Client: A phenylalanine on a loop just past a helix stands out at this site. The target is a DUF551 domain-containing protein from Gammaproteobacteria, and the binder is a nanobody, numbered sequentially along its chain.

Target sequence: MNWIEIKEKYPEQWLLVEADKAHTTPSKRRHLDRISVLEQCSDGSSAFKSYREILNVFPDREYYYVHTS

Starting nanobody: DVQLQESGGGLVQAGGSLRLSCAASGSIDDFFMTGWWRQAPGKEREFVARIFKDGVIHLADSVKGRFTISIDSAENTLALQMNRLKPEDTAVYYCFAYRSRFYWGQGTQVTVSS

Co-folded model of the target and the binder:
Amino acid sequence: MNWIEIKEKYPEQWLLVEADKAHTTPSKRRHLDRISVLEQCSDGSSAFKSYREILNVFPDREYYYVHTS
Amino acid sequence: DVQLQESGGGLVQAGGSLRLSCAASGSIDDFFMTGWWRQAPGKEREFVARIFKDGVIHLADSVKGRFTISIDSAENTLALQMNRLKPEDTAVYYCFAYRSRFYWGQGTQVTVSS
Repeated sequence: MNWIEIKEKYPEQWLLVEADKAHTTPSKRRHLDRISVLEQCSDGSSAFKSYREILNVFPDREYYYVHTS
Repeated sequence: DVQLQESGGGLVQAGGSLRLSCAASGSIDDFFMTGWWRQAPGKEREFVARIFKDGVIHLADSVKGRFTISIDSAENTLALQMNRLKPEDTAVYYCFAYRSRFYWGQGTQVTVSS
């Protein structure tokens, strides 16, 4: 899924996501081209905790905790 | 508390096949990600395969084309089909499941003889 599709499907919530494909634009913004949703989180603190946990096991993968609003 | 139990390990000749299974005490479909790691004697743990709840699959380069990961919802198990096995695949294989934290199985030995 792309970020537009994710915001439509998961409005107004915290997510933990893995970027399967991403690039940095000339304006130095990170664009997420293909995204897998790992977890719908109850708040920002739980999203961050899950983010830290998954990075300990998969340090070479690209993860984000984000709010969709 | 979630418990994971591996089965299907054993001794097999090079070129052979094995199917590993991982049974979960809770519903396997409730996890966001499940998969397999392995560790050979004297080596660091190595990622093998994982499957996401949305069906996306990642395989280590060393096993692509030879291993297949799947979930059997009816049997409530995660499976790893291992084909064209090599002596380098000899390891203890651990299943894992992720939902807010990681859960790990106890491991099953796979030994591939030349």

Consultant: That is target Phe58, which forms a hydrophobic patch with Ile54 and Val57. The nanobody covers it with CDR1 Met33, framework Trp37, Phe47 and Trp104, and CDR3 Phe96, Tyr98 and Phe102. CDR2 faces the target's strand residues, including Glu18 and Asp20. All structures and outcomes here come from computation, with no measurement behind them.

Client: What does Tyr98Trp in CDR3 do?

Consultant: It ranks higher and becomes the parent sequence. Tyrosine hydrogen-bonds to target Glu39 and Ser50 and touches Ile54. Tryptophan instead bonds to the Leu38 backbone and lies against Leu38, Ser50, Glu53 and Ile54. Its larger ring probably spans strand and helix better.

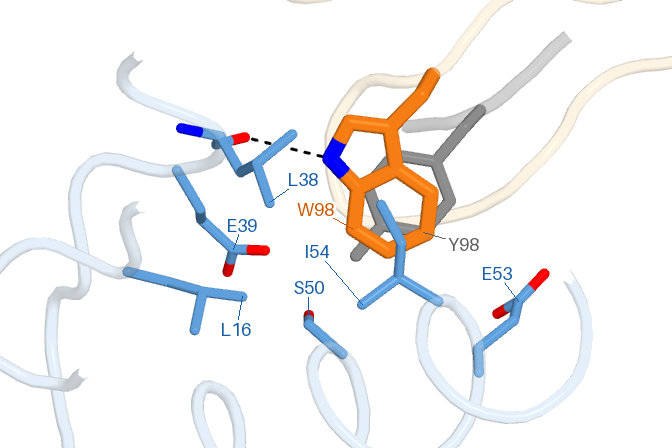
Tyr98Trp near target Leu38, Ser50 and Ile54, with the old side chain gray, the new one orange and target residues blue. Each close-up shows one of several predicted models, with close polar atoms joined by dashes; the text goes by what most predictions agree on, which may be fewer bonds.

Client: And His58Asn in CDR2?

Consultant: The ranking is essentially unchanged, so histidine stays. Its hydrogen bond to target Asp20 disappears and asparagine finds no stable partner, suggesting that this bond is dispensable.

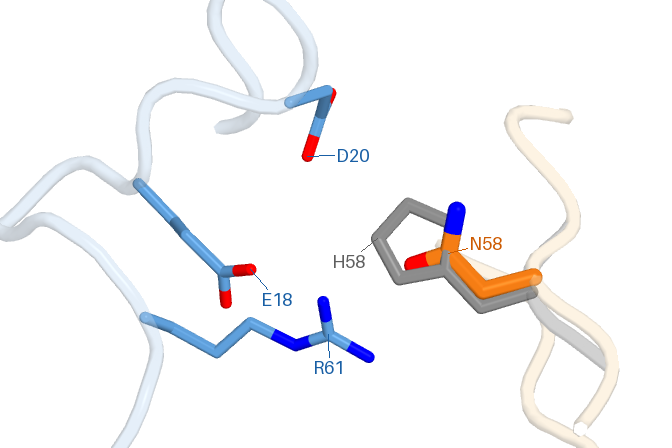
His58Asn near target Glu18, Asp20 and Arg61.

Client: How does Trp98Ile fare?

Consultant: It is a large predicted loss. The mutant cannot be placed reliably on the target, so there are no new contacts to interpret. A small branched side chain presumably cannot match tryptophan's reach from target Leu38 to the helix.

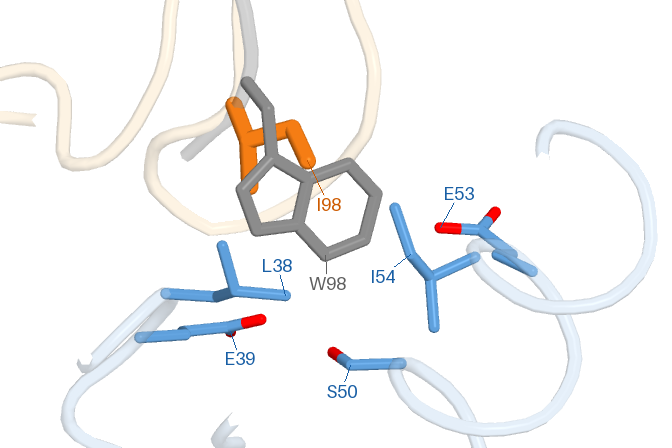
Trp98Ile with target Leu38, Ser50, Glu53 and Ile54.

Client: What about Val56Ile in CDR2?

Consultant: It ranks about level and is not kept. Valine only grazes target Asp20, Arg34 and Ser36, while the longer isoleucine rests against Asp20 and Arg34. Extra hydrocarbon on this charged surface seems to add little.

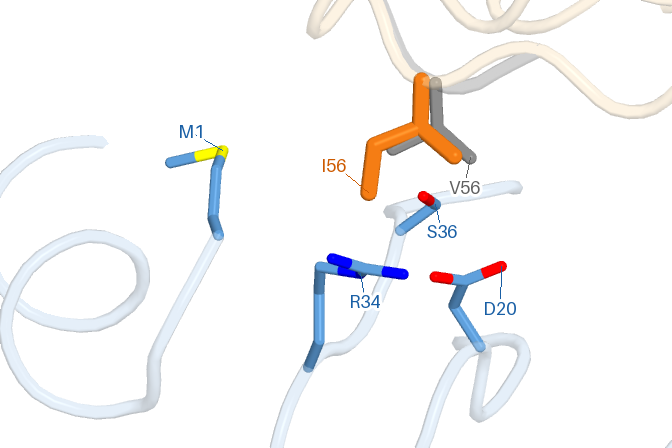
Val56Ile near target Asp20, Arg34 and Ser36.

Client: What happens with Phe32Leu + Arg50Lys + Arg101Leu, one in each CDR?

Consultant: This mutant ranks far lower. Leu32 keeps target Val37, Leu38 and Glu39 but loses Gln40. Lys50 preserves the salt bridge to target Glu18, and position 101 hardly reaches Glu53 either way. Binder Met33 also leaves target Phe58, and binder Trp98 loses its bond to the Leu38 backbone. These modest changes do not clearly explain so large a drop.

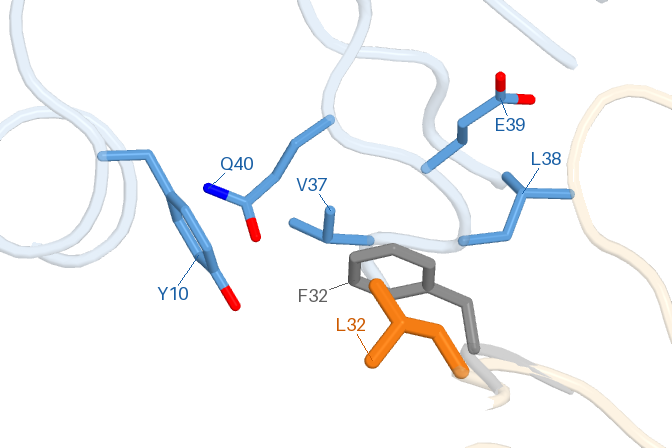
Phe32Leu beside target Val37, Leu38, Glu39 and Gln40.

Client: And Met33Ile in CDR1?

Consultant: It is predicted to diminish binding. Methionine touches both target Leu38 and Phe58, whereas isoleucine reaches only Leu38, and binder Trp98 stops packing against that leucine. The long, flexible chain probably fits the gap better.

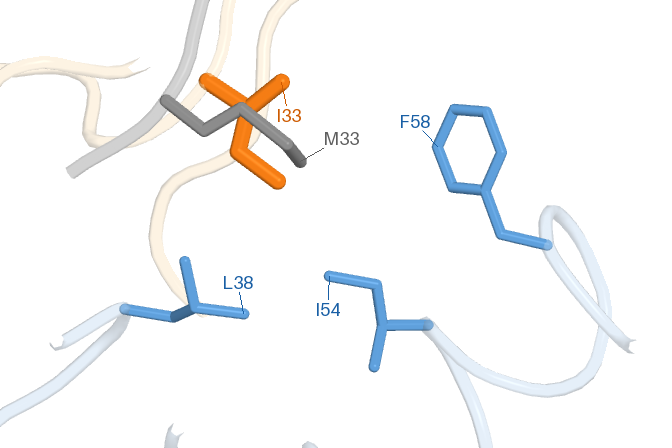
Met33Ile with target Leu38, Ile54 and Phe58.

Client: How about His58Trp + Trp98Ile + Ser100His?

Consultant: A large loss is predicted, and the nanobody shifts on the target. Trp58 has no lasting contact to replace the bond to target Asp20. Ile98 touches only target Glu39, giving up the helix, while the His100 backbone keeps a bond to target Ser50 and adds Glu39. Trp98Ile is damaging alone, so it may well suffice here.

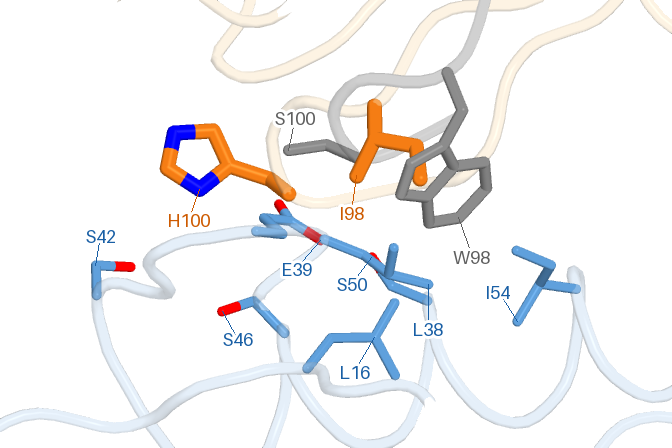
Trp98Ile and Ser100His near target Leu38, Glu39, Ser50 and Ile54.

Client: What of Phe32Met + Phe52Trp + Ser100Asp?

Consultant: It ranks lower. Of the target stretch from Val37 to Gln40, Met32 retains only Leu38. Trp52 in CDR2 adds target Glu18 to Ser36 and Leu38, and Asp100 keeps its backbone bond to target Ser50. Binder Asp54 and His58 lose hydrogen bonds to target Ser36 and Asp20, so the bulkier ring may disturb CDR2, though no substitution is isolated.

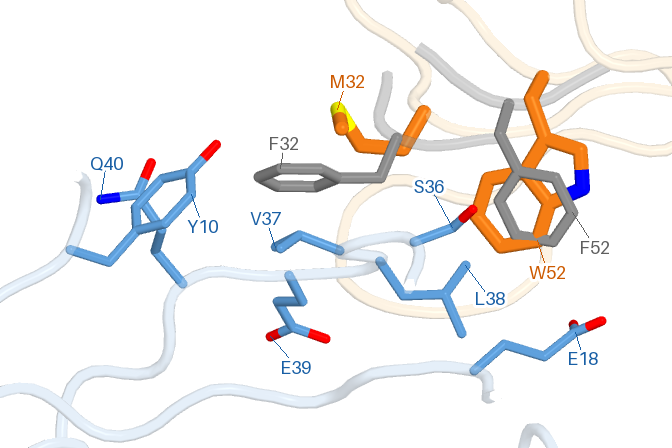
Phe52Trp and Phe32Met near target Glu18, Ser36 and Leu38.

Client: And Phe52Leu + Ser100Asp + Arg101Ser?

Consultant: Together they are predicted to boost binding, and all enter the parent sequence. Leu52 keeps target Leu38 but releases Ser36, and Asp100 loses the backbone bond to target Ser50. Ser101 hydrogen-bonds to target Glu53, which arginine scarcely reaches. Binder Met33 also gains target Ile54, and binder Arg50 bonds to target Tyr63. A short hydroxyl may suit the helix's carboxylate, but the credit belongs to the set.

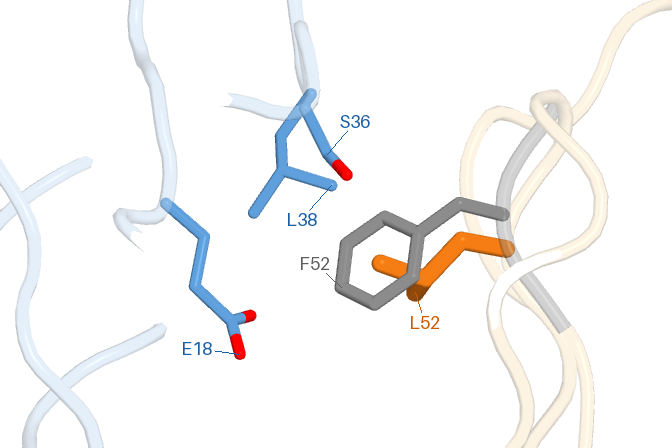
Phe52Leu with target Glu18, Ser36 and Leu38.

Client: What does Phe32Ala + Val56Ile + His58Asn give?

Consultant: A predicted gain, making this the parent sequence. Ala32 keeps target Leu38 while shedding Val37 and Glu39. Ile56 settles against target Asp20 and Arg34, and Asn58 drops the bond to Asp20 but keeps the one to target Arg61. The CDR2 substitutions are each neutral in an earlier background, so the alanine or the combination may matter. With so many contacts lost, the gain has no obvious explanation.

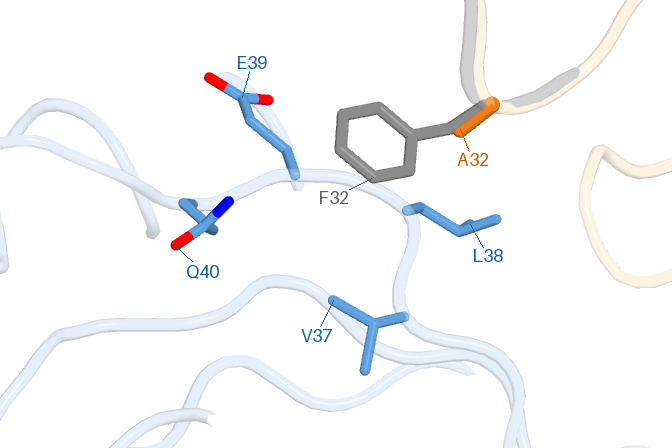
Phe32Ala beside target Val37, Leu38 and Glu39.

Client: How does Ala32Thr + Asp54Trp + Asp100Gln compare?

Consultant: It ranks much lower. Thr32 adds a bond to the target's Leu38 backbone, and Gln100 makes fuller contact with target Glu39. In CDR2, Trp54 trades aspartate's hydrogen bond to target Ser36 for packing against Ser36 and Val37. Losing that polar bond could matter, but the contacts do not settle the cause.

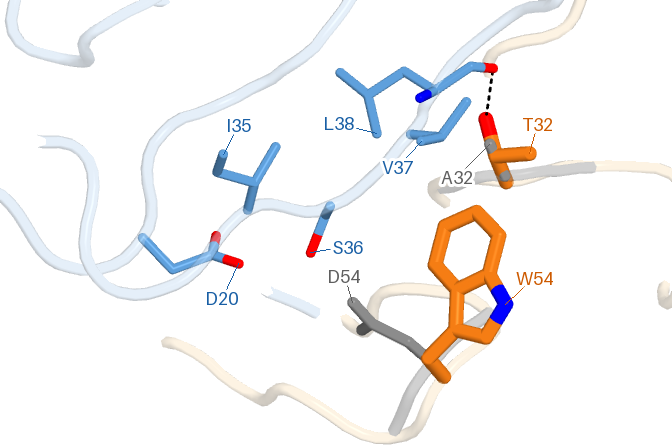
Asp54Trp and Ala32Thr near target Ser36, Val37 and Leu38.

Client: And Asp54Val + Ser101Val + Phe102Leu?

Consultant: Predicted binding falls sharply. The valines cannot make the side-chain hydrogen bonds to target Ser36 and Glu53. Binder Phe102 lies across target Glu53, Ile54, Val57 and Phe58, whereas leucine packs only against Val57, which binder Trp104 now leaves. Both polar and hydrophobic losses plausibly contribute.

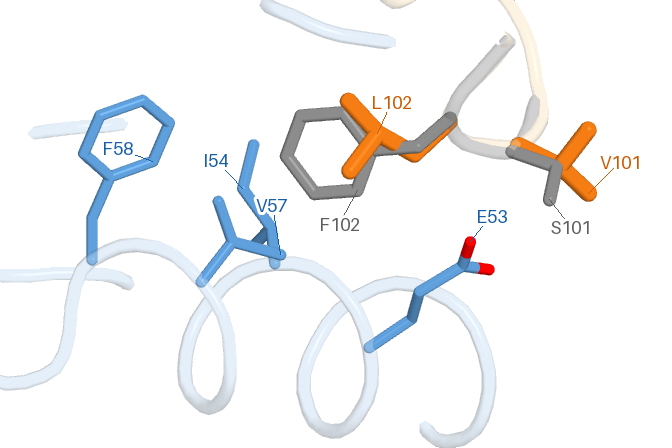
Phe102Leu and Ser101Val with target Glu53, Ile54, Val57 and Phe58.

Client: What about Arg50Ser + Asp54Ser + Trp98Phe?

Consultant: That mutant ranks far below the parent sequence. Serine at binder position 50 bonds to target Arg61 but forfeits the Glu18 salt bridge and the Phe58 contact. Ser54 merely brushes target Ser36. Phe98 retains target Leu16, Ser50 and Ile54 but misses Leu38 and Glu53. Each shorter side chain gives something up, so the blame cannot be divided.

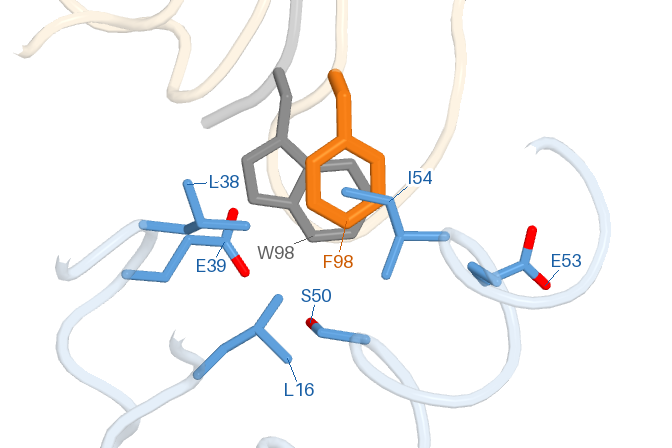
Trp98Phe among target Leu16, Leu38, Ser50, Glu53 and Ile54.

Client: And Phe96Glu + Ser101Phe + Phe102Leu, all in CDR3?

Consultant: The predicted loss is large, and the nanobody docks differently. Position 96 leaves target Phe58 and finds no steady partner. Phe101 and Leu102 abandon the helix, the former for target Arg29 and the latter for Arg30 and Tyr64. Putting a charge against the hydrophobic patch while removing its aromatic cover probably disfavors the original arrangement.

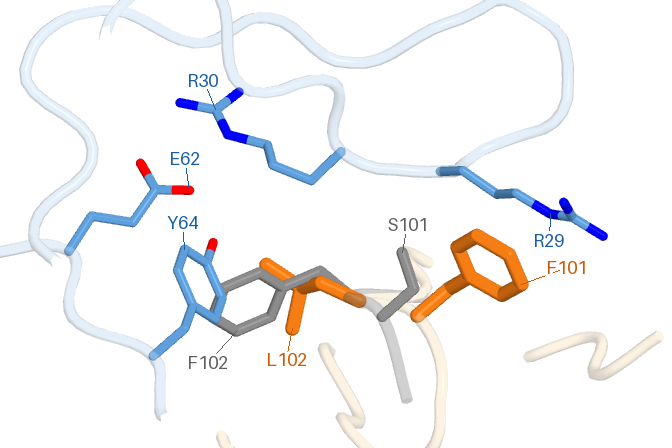
Phe102Leu and Ser101Phe near target Arg29, Arg30 and Tyr64, with the old binder laid onto the new pose.

Client: What does Phe102Arg do alone?

Consultant: It is predicted to diminish binding greatly. Arginine keeps the backbone bond to target Glu53 and even adds a salt bridge there, but loses Ile54 and Phe58, while binder Trp104 loses target Val57. The charge pair apparently cannot replace a flat ring over the hydrophobic patch.

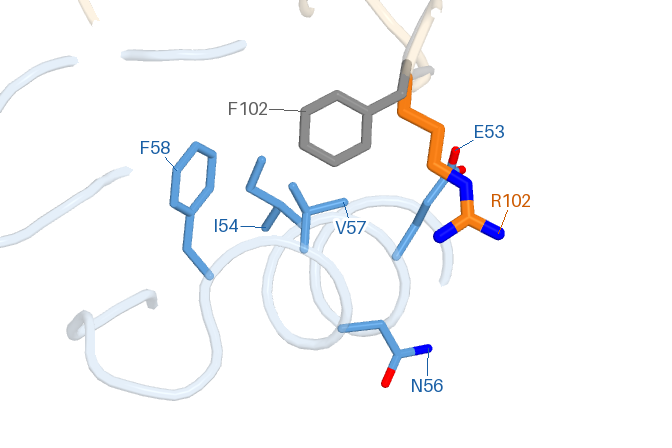
Phe102Arg with target Glu53, Ile54, Val57 and Phe58.

Client: How about Asn58Gln + Phe96Val + Trp98Leu?

Consultant: It ranks far lower, with no dependable docking to inspect. In the parent sequence, Asn58 bonds to target Arg61, Phe96 meets target Phe58, and Trp98 bridges strand and helix. Shrinking both aromatics may leave too little packing surface.

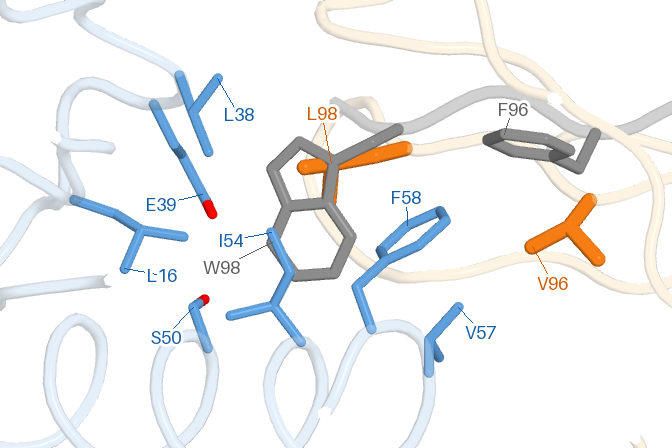
Trp98Leu and Phe96Val with target Leu38, Ile54 and Phe58.

Client: And Asp54Lys + Asp100Arg + Phe102Ile?

Consultant: This brings a steep predicted loss. Lys54 gives up the bond to target Ser36 and sits near the similarly charged target Lys9. Arg100 gains contact with target Glu39 and a backbone bond to Ser50, but Ile102 misses target Ile54 and Phe58. Binder Ile56 and Asn58 lose interactions too. Repulsion and an uncovered patch may both contribute.

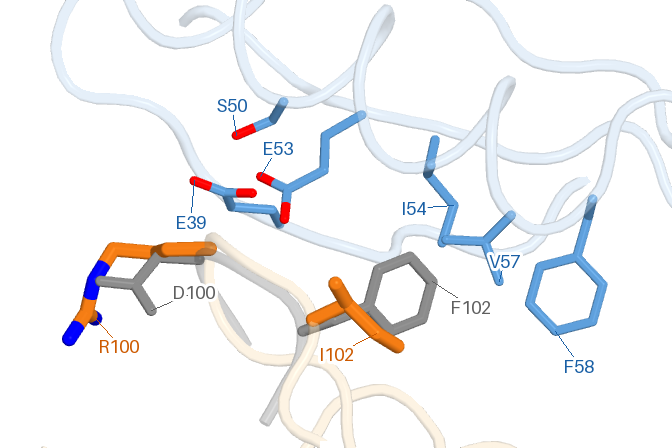
Phe102Ile and Asp100Arg near target Glu39, Ser50, Ile54 and Phe58.

Client: Which design comes out best overall?

Consultant: The one carrying Phe32Ala + Phe52Leu + Val56Ile + His58Asn + Tyr98Trp + Ser100Asp + Arg101Ser. It ranks far higher than the start, and its interface is predicted with confidence.

Final nanobody: DVQLQESGGGLVQAGGSLRLSCAASGSIDDFAMTGWWRQAPGKEREFVARILKDGIINLADSVKGRFTISIDSAENTLALQMNRLKPEDTAVYYCFAWRDSFYWGQGTQVTVSS

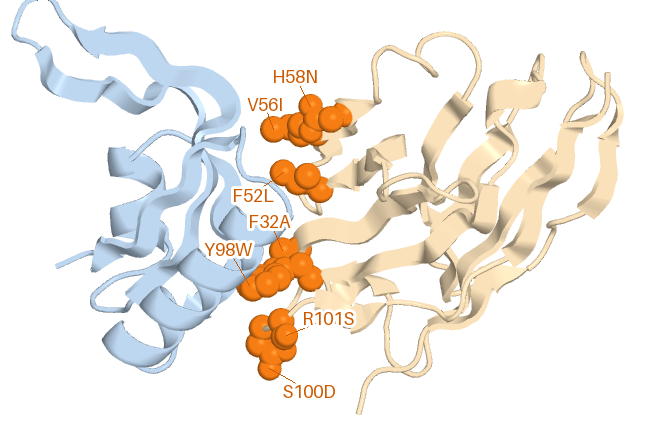
The final complex, with the target pale blue, the binder pale orange and side chains that differ from the start as orange spheres.

Client: So what does this target want from a binder?

Consultant: The predictions favor broad aromatic cover from target Leu38 across Ile54, Val57 and Phe58. Single substitutions give the clearest support to binder Trp98, Phe102 and the flexible Met33. Binder Trp37, Phe47, Phe96 and Trp104 complete that cover, though none is tested alone.

Around it, the favored design pairs binder Arg50 with target Glu18, binder Asp54 with target Ser36, and binder Ser101 with target Glu53, on evidence from combined substitutions only. Binder positions 56 and 58 tolerate conservative changes, and 32 and 52 can shrink in suitable combinations.

The predictions argue against aliphatic replacements for the CDR3 rings at 98 and 102, and against charges facing the hydrophobic patch. An extra salt bridge or contact at the rim is not expected to compensate for leaving that patch exposed.